# Recognition of an EfeO-type cupredoxin-like domain by a minibinder

The target, an EfeO-type cupredoxin-like domain-containing protein from Actinomycetota, had the sequence: MIPSEDTVEKGKVTFNVSNKGPEDDHELVVIKTDLSPVDLPTNPNGSVNEEGQGIEAIGEIAEFPPGEERTQAFDLESGSYVLICNVYDEAEKESHYQEGMRVSLTVE

The starting binder, 82 residues long, had the sequence: RLRLSRRYLMRYRGYNVYFEERDGVYILRLVREDDPSDVVVIYFAYYNLFFYARSSEERAEVAREVLELFEPVLRELARRLR

Predicted starting complex, target first:
Amino acid sequence: MIPSEDTVEKGKVTFNVSNKGPEDDHELVVIKTDLSPVDLPTNPNGSVNEEGQGIEAIGEIAEFPPGEERTQAFDLESGSYVLICNVYDEAEKESHYQEGMRVSLTVE
Amino acid sequence: RLRLSRRYLMRYRGYNVYFEERDGVYILRLVREDDPSDVVVIYFAYYNLFFYARSSEERAEVAREVLELFEPVLRELARRLR
Repeated sequence: MIPSEDTVEKGKVTFNVSNKGPEDDHELVVIKTDLSPVDLPTNPNGSVNEEGQGIEAIGEIAEFPPGEERTQAFDLESGSYVLICNVYDEAEKESHYQEGMRVSLTVE
Repeated sequence: RLRLSRRYLMRYRGYNVYFEERDGVYILRLVREDDPSDVVVIYFAYYNLFFYARSSEERAEVAREVLELFEPVLRELARRLR
């Protein structure tokens, strides 16, 4: 078993997010799930289906542009979570989730 | 080329700073010297979105400072490992 390395204390968890990209808007979606970050249910365009099986979308930090920062807190129960950017770039036909903007977080 | 190892980088303001890569995501992990259960994790996905989770404002300040110190290095490392 690989030990958990991404653990925060349950309760009010504050996320500080900075968009350092040159051009794309980003968001942070907080998903409670036991699924691997790479195995979330997806829509046809490759983005995560936030109403899909095996996940519970807790909330999000809404989409914001490059050069900006956001701070938002969520009241999180103990469990396994995956944090994603679920933006889909129509011009480039790119799902940010499929491009790798996903990471696990353990709350305890 | 891709490595799943934790590397010690430095000590900063009472925290030991480690670098690691997991599943294409780069991570800075800050572990407090006098309380190893006090951990701050900074995620660096695709060199253009940085975030961290915390339960106190003090940790946010340290995390922000460490991120500013390492951002250029993390961006270069991510580019080279892809």

The site took in the target's strand from Lys12 to Asn19, acidic loop residues such as Asp6 and Glu9, and the surface around His26, Leu28, Met101 and Val103. All structures and binding effects here were computed, not measured. Each mutant was made from the best design so far, called the incumbent. The first incumbent, the starting binder, could not be placed on the target with confidence.

## 1. Y52F

The binder with Y52F was predicted to match the incumbent. The mutation removed a hydroxyl from the binder's fifth strand, and the remaining ring only grazed the target's Thr14 and Phe15. There was no reliable earlier pose for comparison, and Tyr52 was retained.

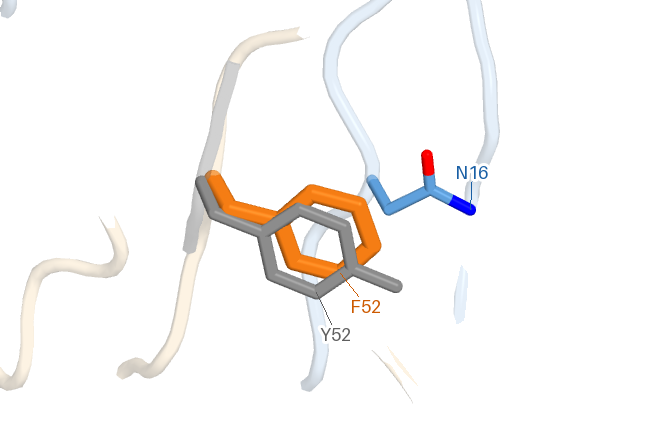
Y52F is shown with the old side chain in gray, the new one in orange and the target's Asn16 in blue. Each close-up shows one of several predicted models, with close polar atoms joined by dashes; the discussion ignores those that don't recur across predictions.

## 2. N48G, R54Y and S55T

According to the prediction, this triple mutant bound better than the incumbent. The binder now had a defined pose, with Gly48 and Tyr54 hydrogen-bonded, backbone to backbone, to the target's Lys20 and Thr14 respectively. The Tyr54 ring also rested on Thr14, while binder Thr55 met the target's Glu9 and Val13.

Such bonds at both ends of the fifth strand suggested pairing with the target's strand, as in a β-sheet. No mutation could be credited individually, and all three were carried forward.

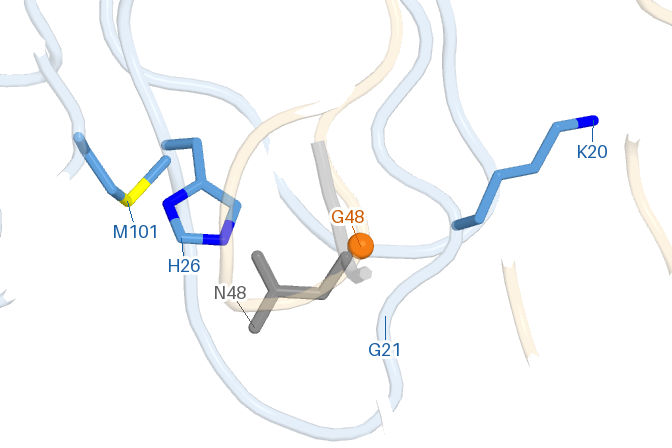
N48G is shown with the target's Lys20, Gly21, His26 and Met101.

## 3. V25Y, F50V and R59Y

In the model, this mutant looked like neither a better nor a worse binder than the incumbent. Binder positions 25 and 50 kept their contacts, the former with the target's Val103, the latter with its Ser18 and Lys20. Tyr59 gave up the arginine's salt bridge to target Glu9, and binder Glu71 and Arg75 left Lys20. These losses had little net effect, and the incumbent stayed.

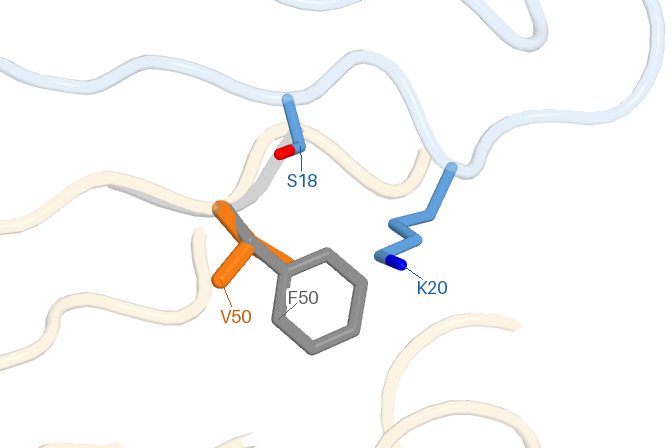
F50V is shown with the target's Ser18 and Lys20.

## 4. R6Y, G48F and F51S

These mutations gave a worse predicted binder, in a shifted pose. Binder Phe48 lay against target residues including Val17, Leu28 and Met101, but lacked glycine's backbone bond to Lys20. Ser51 bonded to the backbone of target Asn16 without replacing the old ring's packing on Val17, Leu83 and Val103. Tyr6 lost the salt bridge to target Glu5. The new hydrophobic contacts apparently did not repay the disruption, and the mutant was dropped.

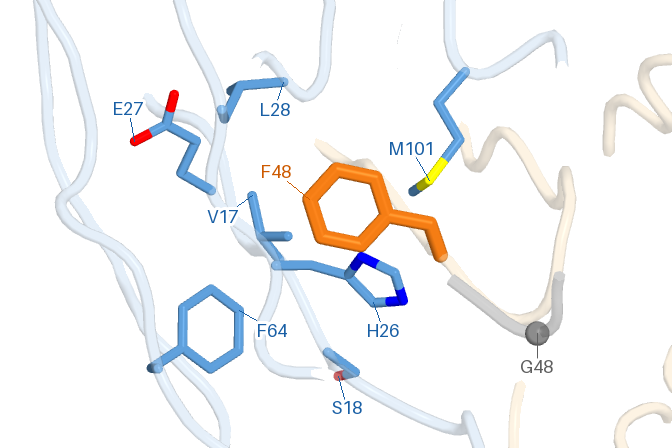
G48F is shown with the target's Val17, His26, Leu28, Phe64 and Met101, the old binder laid onto the new pose.

## 5. L49M

With L49M in place, the binder was expected to hold the target more tightly. Leucine at this fifth-strand position had touched the target's Val17, Asn19, His26 and Met101. Methionine exchanged polar Asn19 for Leu28, suggesting that a longer, flexible chain fitted this largely hydrophobic patch better. Elsewhere, binder Arg6 and Tyr18 reached target Ile2, and binder Tyr43 hydrogen-bonded to target Asp6. The mutation was kept.

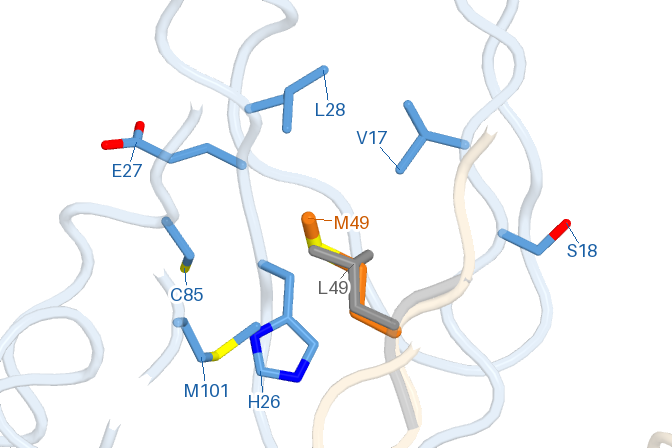
L49M is shown with the target's Val17, His26, Leu28, Cys85 and Met101.

## 6. R59K

The binder with R59K was predicted to underperform the incumbent by a wide margin. Neither arginine nor lysine at this helical position touched the target steadily, and the charge was unchanged. Binder Arg6 and Tyr18 lost target Ile2, but the contacts did not explain so large a fall. Arg59 was retained.

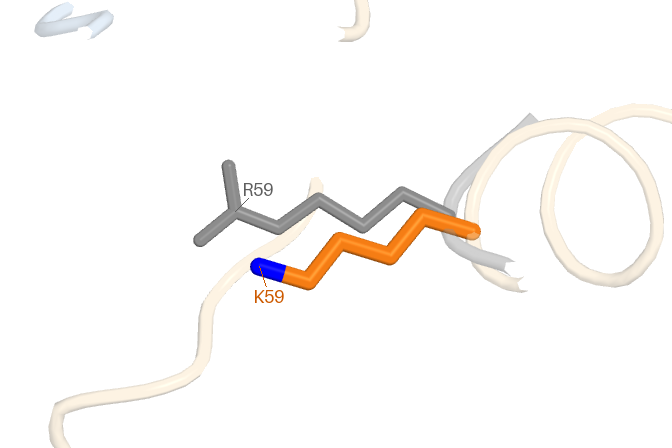
R59K is shown, with no target residue near enough to be drawn.

## 7. V39A, M49A and F50I

According to the prediction, this mutant bound far worse than the incumbent. Binder Ala49 reached only the target's His26, abandoning Val17, Leu28 and Met101, and the nearby binder Phe51 lost target Leu83 and Val103. Ala39 gave up target Pro3, whereas Ile50 preserved the phenylalanine's contacts. Thinner hydrophobic packing was a plausible cause, though no mutation was isolated. None was kept.

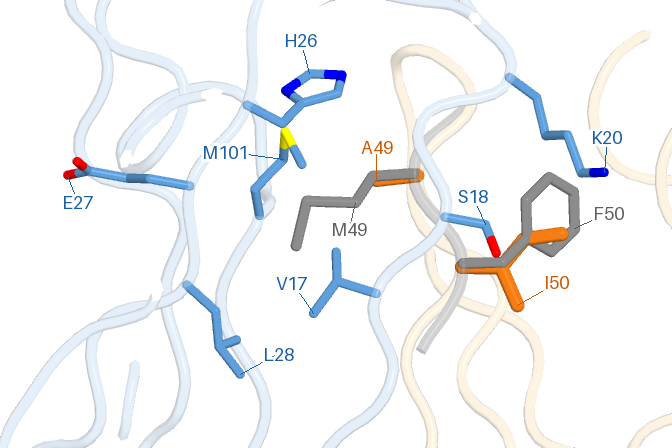
M49A and F50I are shown with the target's Val17, Ser18, Lys20, His26, Leu28 and Met101.

## 8. R22I, G48S and F50L

The computed mutant looked like a much poorer binder than the incumbent. Target Asp6 lost both its salt bridge to binder position 22 and its hydrogen bond to binder Tyr43. Ser48 kept the backbone bond to target Lys20 and bonded to His26, but binder Tyr47 lost its hold on that histidine, perhaps displaced by the serine. Leu50 made the same contacts as phenylalanine. The incumbent stayed.

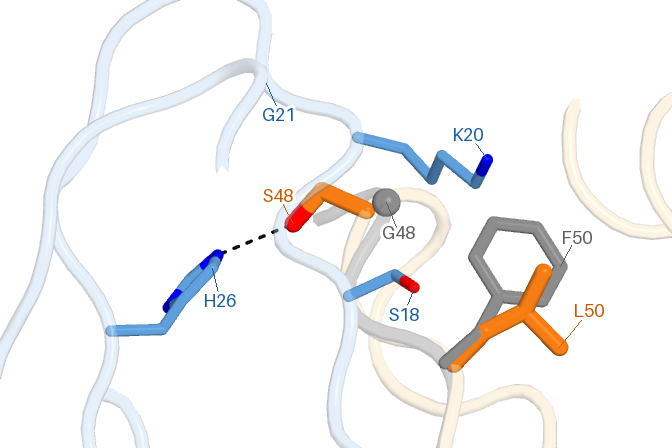
G48S and F50L are shown with the target's Ser18, Lys20, Gly21 and His26.

## 9. F50V

F50V alone gave a worse predicted binder. Valine kept the backbone bond to target Ser18 but no longer lay against Lys20, and binder Tyr18, Tyr43 and Ala45 also lost contacts. Since the same mutation had been tolerated in mutant 3, its cost probably depended on the surrounding sequence. It was not adopted here.

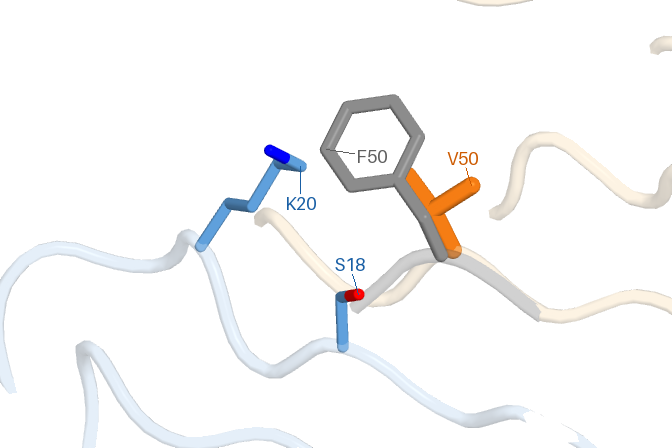
F50V is shown with the target's Ser18 and Lys20.

## 10. Y47F, A53V and R75N

With these mutations in place, the binder was expected to hold the target far more loosely. Lacking a hydroxyl, the binder's loop residue Phe47 could not hydrogen-bond to target Glu94, and it also lost His96. In the binder's helix, Asn75 lost the arginine's hydrogen bond and packing with target Lys20, which binder Glu71 also left. Val53 touched target Phe15 as alanine had. The lost polar contacts may have been responsible, and the mutant was dropped.

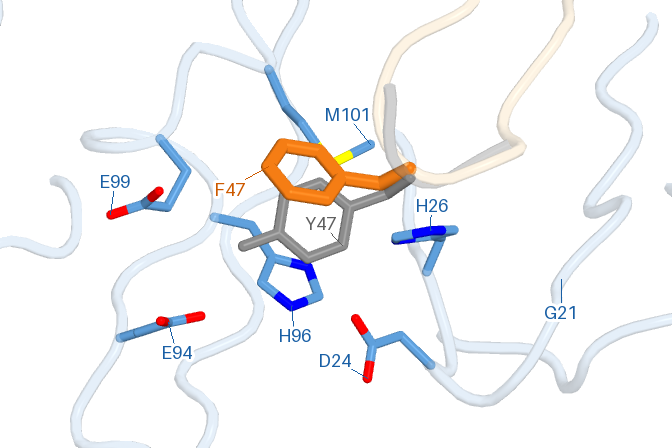
Y47F is shown with the target's His26, Glu94, His96, Glu99 and Met101.

## 11. F50V, A53P and A60G

The binder with these mutations was predicted to outbind the incumbent. Pro53 kept alanine's contact with target Phe15 and added Val8, its nonpolar ring suiting both. Nearby, binder Thr55 gained a hydrogen bond to target Glu9. Val50 again lost target Lys20, and position 60 had no steady contact before or after.

Because F50V alone had been unfavorable, the gain presumably needed one or both of its companions. All three were carried forward.

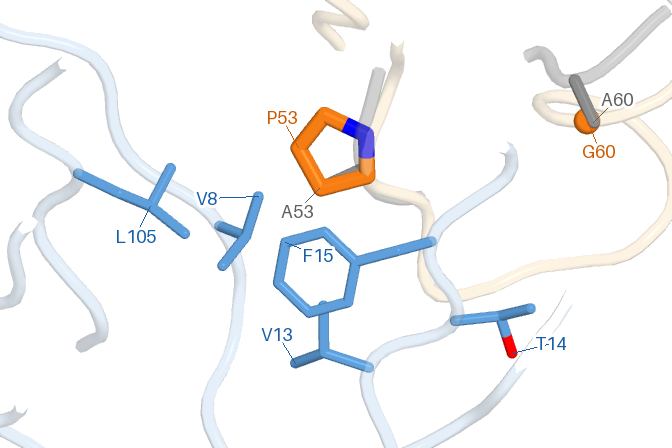
A53P and A60G are shown with the target's Val8, Val13, Thr14, Phe15 and Leu105.

## 12. V25M, Y46S and R59H

According to the prediction, this mutant bound better than the incumbent. Binder Met25 packed against target Val103, which valine had by now only brushed. Binder Tyr46 had lain on the target's Glu99 and Gly100, whereas the smaller serine hydrogen-bonded to the Glu99 backbone and touched Met101. Binder Met49 also reached target Cys85.

The closer fit seemed to outweigh the loss of target Glu9's salt bridge to binder position 59 and its hydrogen bond to binder Thr55. The mutations were kept as a set.

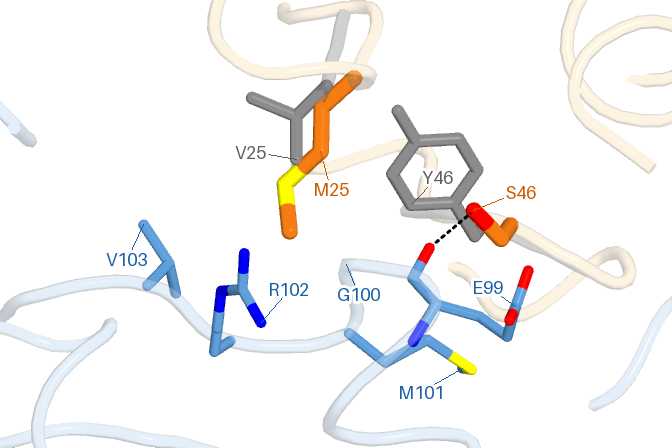
Y46S and V25M are shown with the target's Glu99, Gly100, Met101, Arg102 and Val103.

## 13. R1L, Y12L and H59K

In the model, this mutant looked about as good a binder as the incumbent. None of the mutated positions touched the target steadily, before or after, although binder Met25 lost target Val103 and binder Ser46 lost its hydrogen bond. Lys59 was tolerated here, so the fall in mutant 6 was unlikely to reflect a general penalty on lysine. The incumbent stayed.

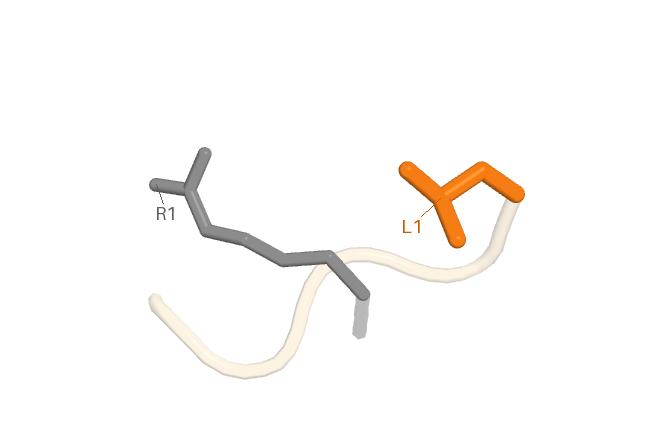
R1L is shown with the old binder laid onto the new pose and no target residue near enough to be drawn.

## 14. M49F

M49F brought no appreciable change in predicted binding. The ring kept the target's Val17, His26, Cys85 and Met101, and traded Leu28 for Glu27 and Ile84, while binder Ser46 and Tyr47 lost contacts. The patch apparently accepted an aromatic side chain, at some cost to its neighbors. Met49 was retained.

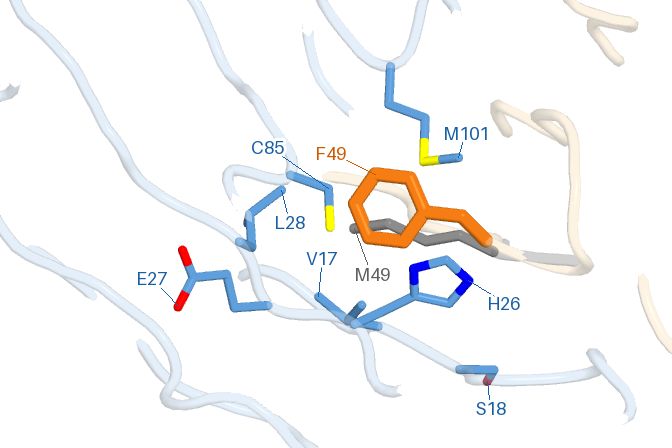
M49F is shown with the target's Val17, His26, Glu27, Leu28, Cys85 and Met101.

## 15. G48L, F51E and E71L

With these mutations in place, predicted binding was far weaker, and no reliable pose remained. Leu48 added bulk where glycine had bonded to the backbone of target Lys20, and Leu71 removed a salt bridge to the same lysine. Glu51 put a charge where phenylalanine had met the target's nonpolar Val17, Leu83 and Val103. Any of these could have contributed, and none was kept.

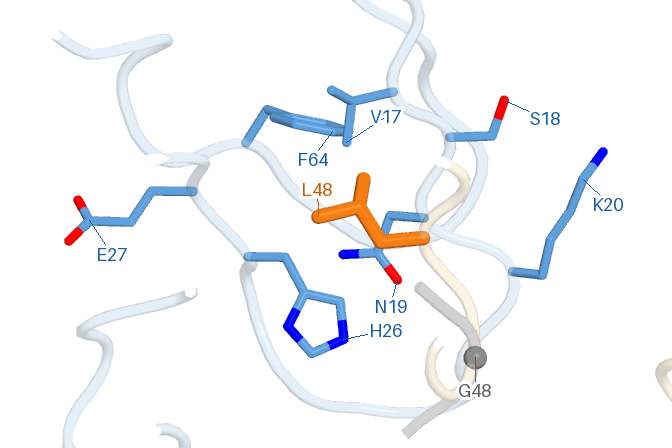
G48L is shown with the target's Val17, Asn19, Lys20 and His26, the mutant laid onto the earlier design's pose.

## 16. E21R, Y26V and F44Y

The binder with these mutations was predicted to match the incumbent. Binder positions 21 and 26 made no steady contact in either form, and Tyr44 gained only a glancing touch on target Lys20. A new salt bridge between binder Arg82 and target Glu99 brought no net benefit, so the incumbent stayed.

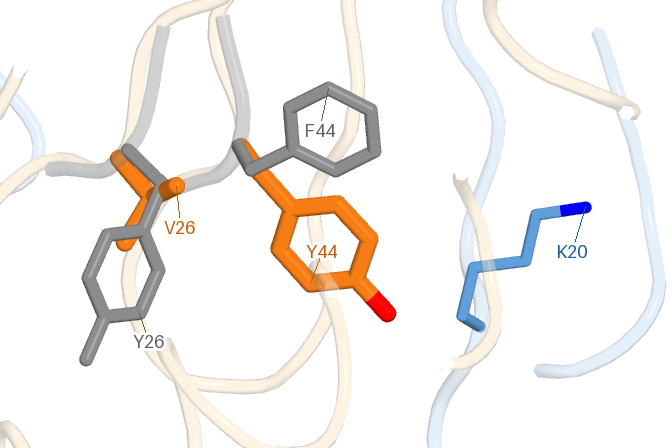
F44Y and Y26V are shown with the target's Lys20.

## The final design and the target's preferences

Mutant 12 was the best design overall, with a confidently modelled interface and far better predicted binding than the start. It carried V25M, Y46S, N48G, L49M, F50V, A53P, R54Y, S55T, R59H and A60G.

Its sequence was: RLRLSRRYLMRYRGYNVYFEERDGMYILRLVREDDPSDVVVIYFASYGMVFYPYTSEEHGEVAREVLELFEPVLRELARRLR

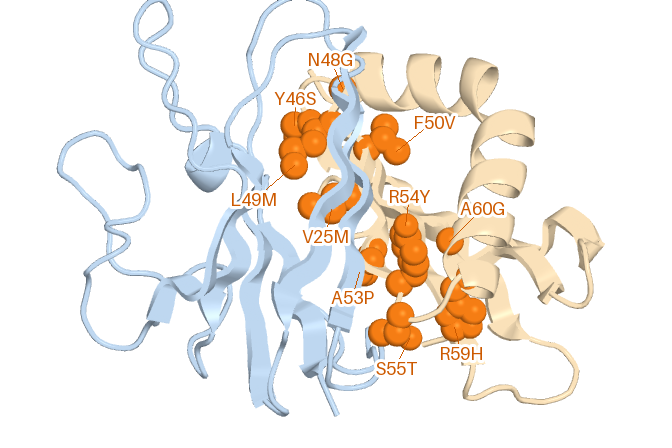
The final complex is shown with the target in pale blue, the binder in pale orange and the side chains that differ from the start as orange spheres.

The predictions favored a binder strand whose residues 48, 50, 52 and 54 paired through the backbone with the target's Lys20, Ser18, Asn16 and Thr14. The intervening binder positions supplied nonpolar packing: methionine or phenylalanine at 49 against the target's Val17 and Met101, phenylalanine at 51 against Leu83 and Val103, and proline at 53 against Val8 and Phe15.

Around that strand, the favored binder set Tyr47 against the target's His26 and Glu94, a small Ser46 against the Glu99 backbone, and Met25 against Val103. Its Arg6, Arg22 and Arg29 complemented the target's acidic Glu5 and Asp6, while its Glu71 and Arg75 flanked target Lys20.

The predictions disfavored mutants that enlarged binder Gly48, cut position 49 to alanine, made position 51 polar, or removed the Tyr47 hydroxyl, Arg22 or Arg75. Each of those changes came with other mutations, so they remained cautions about combinations rather than isolated effects.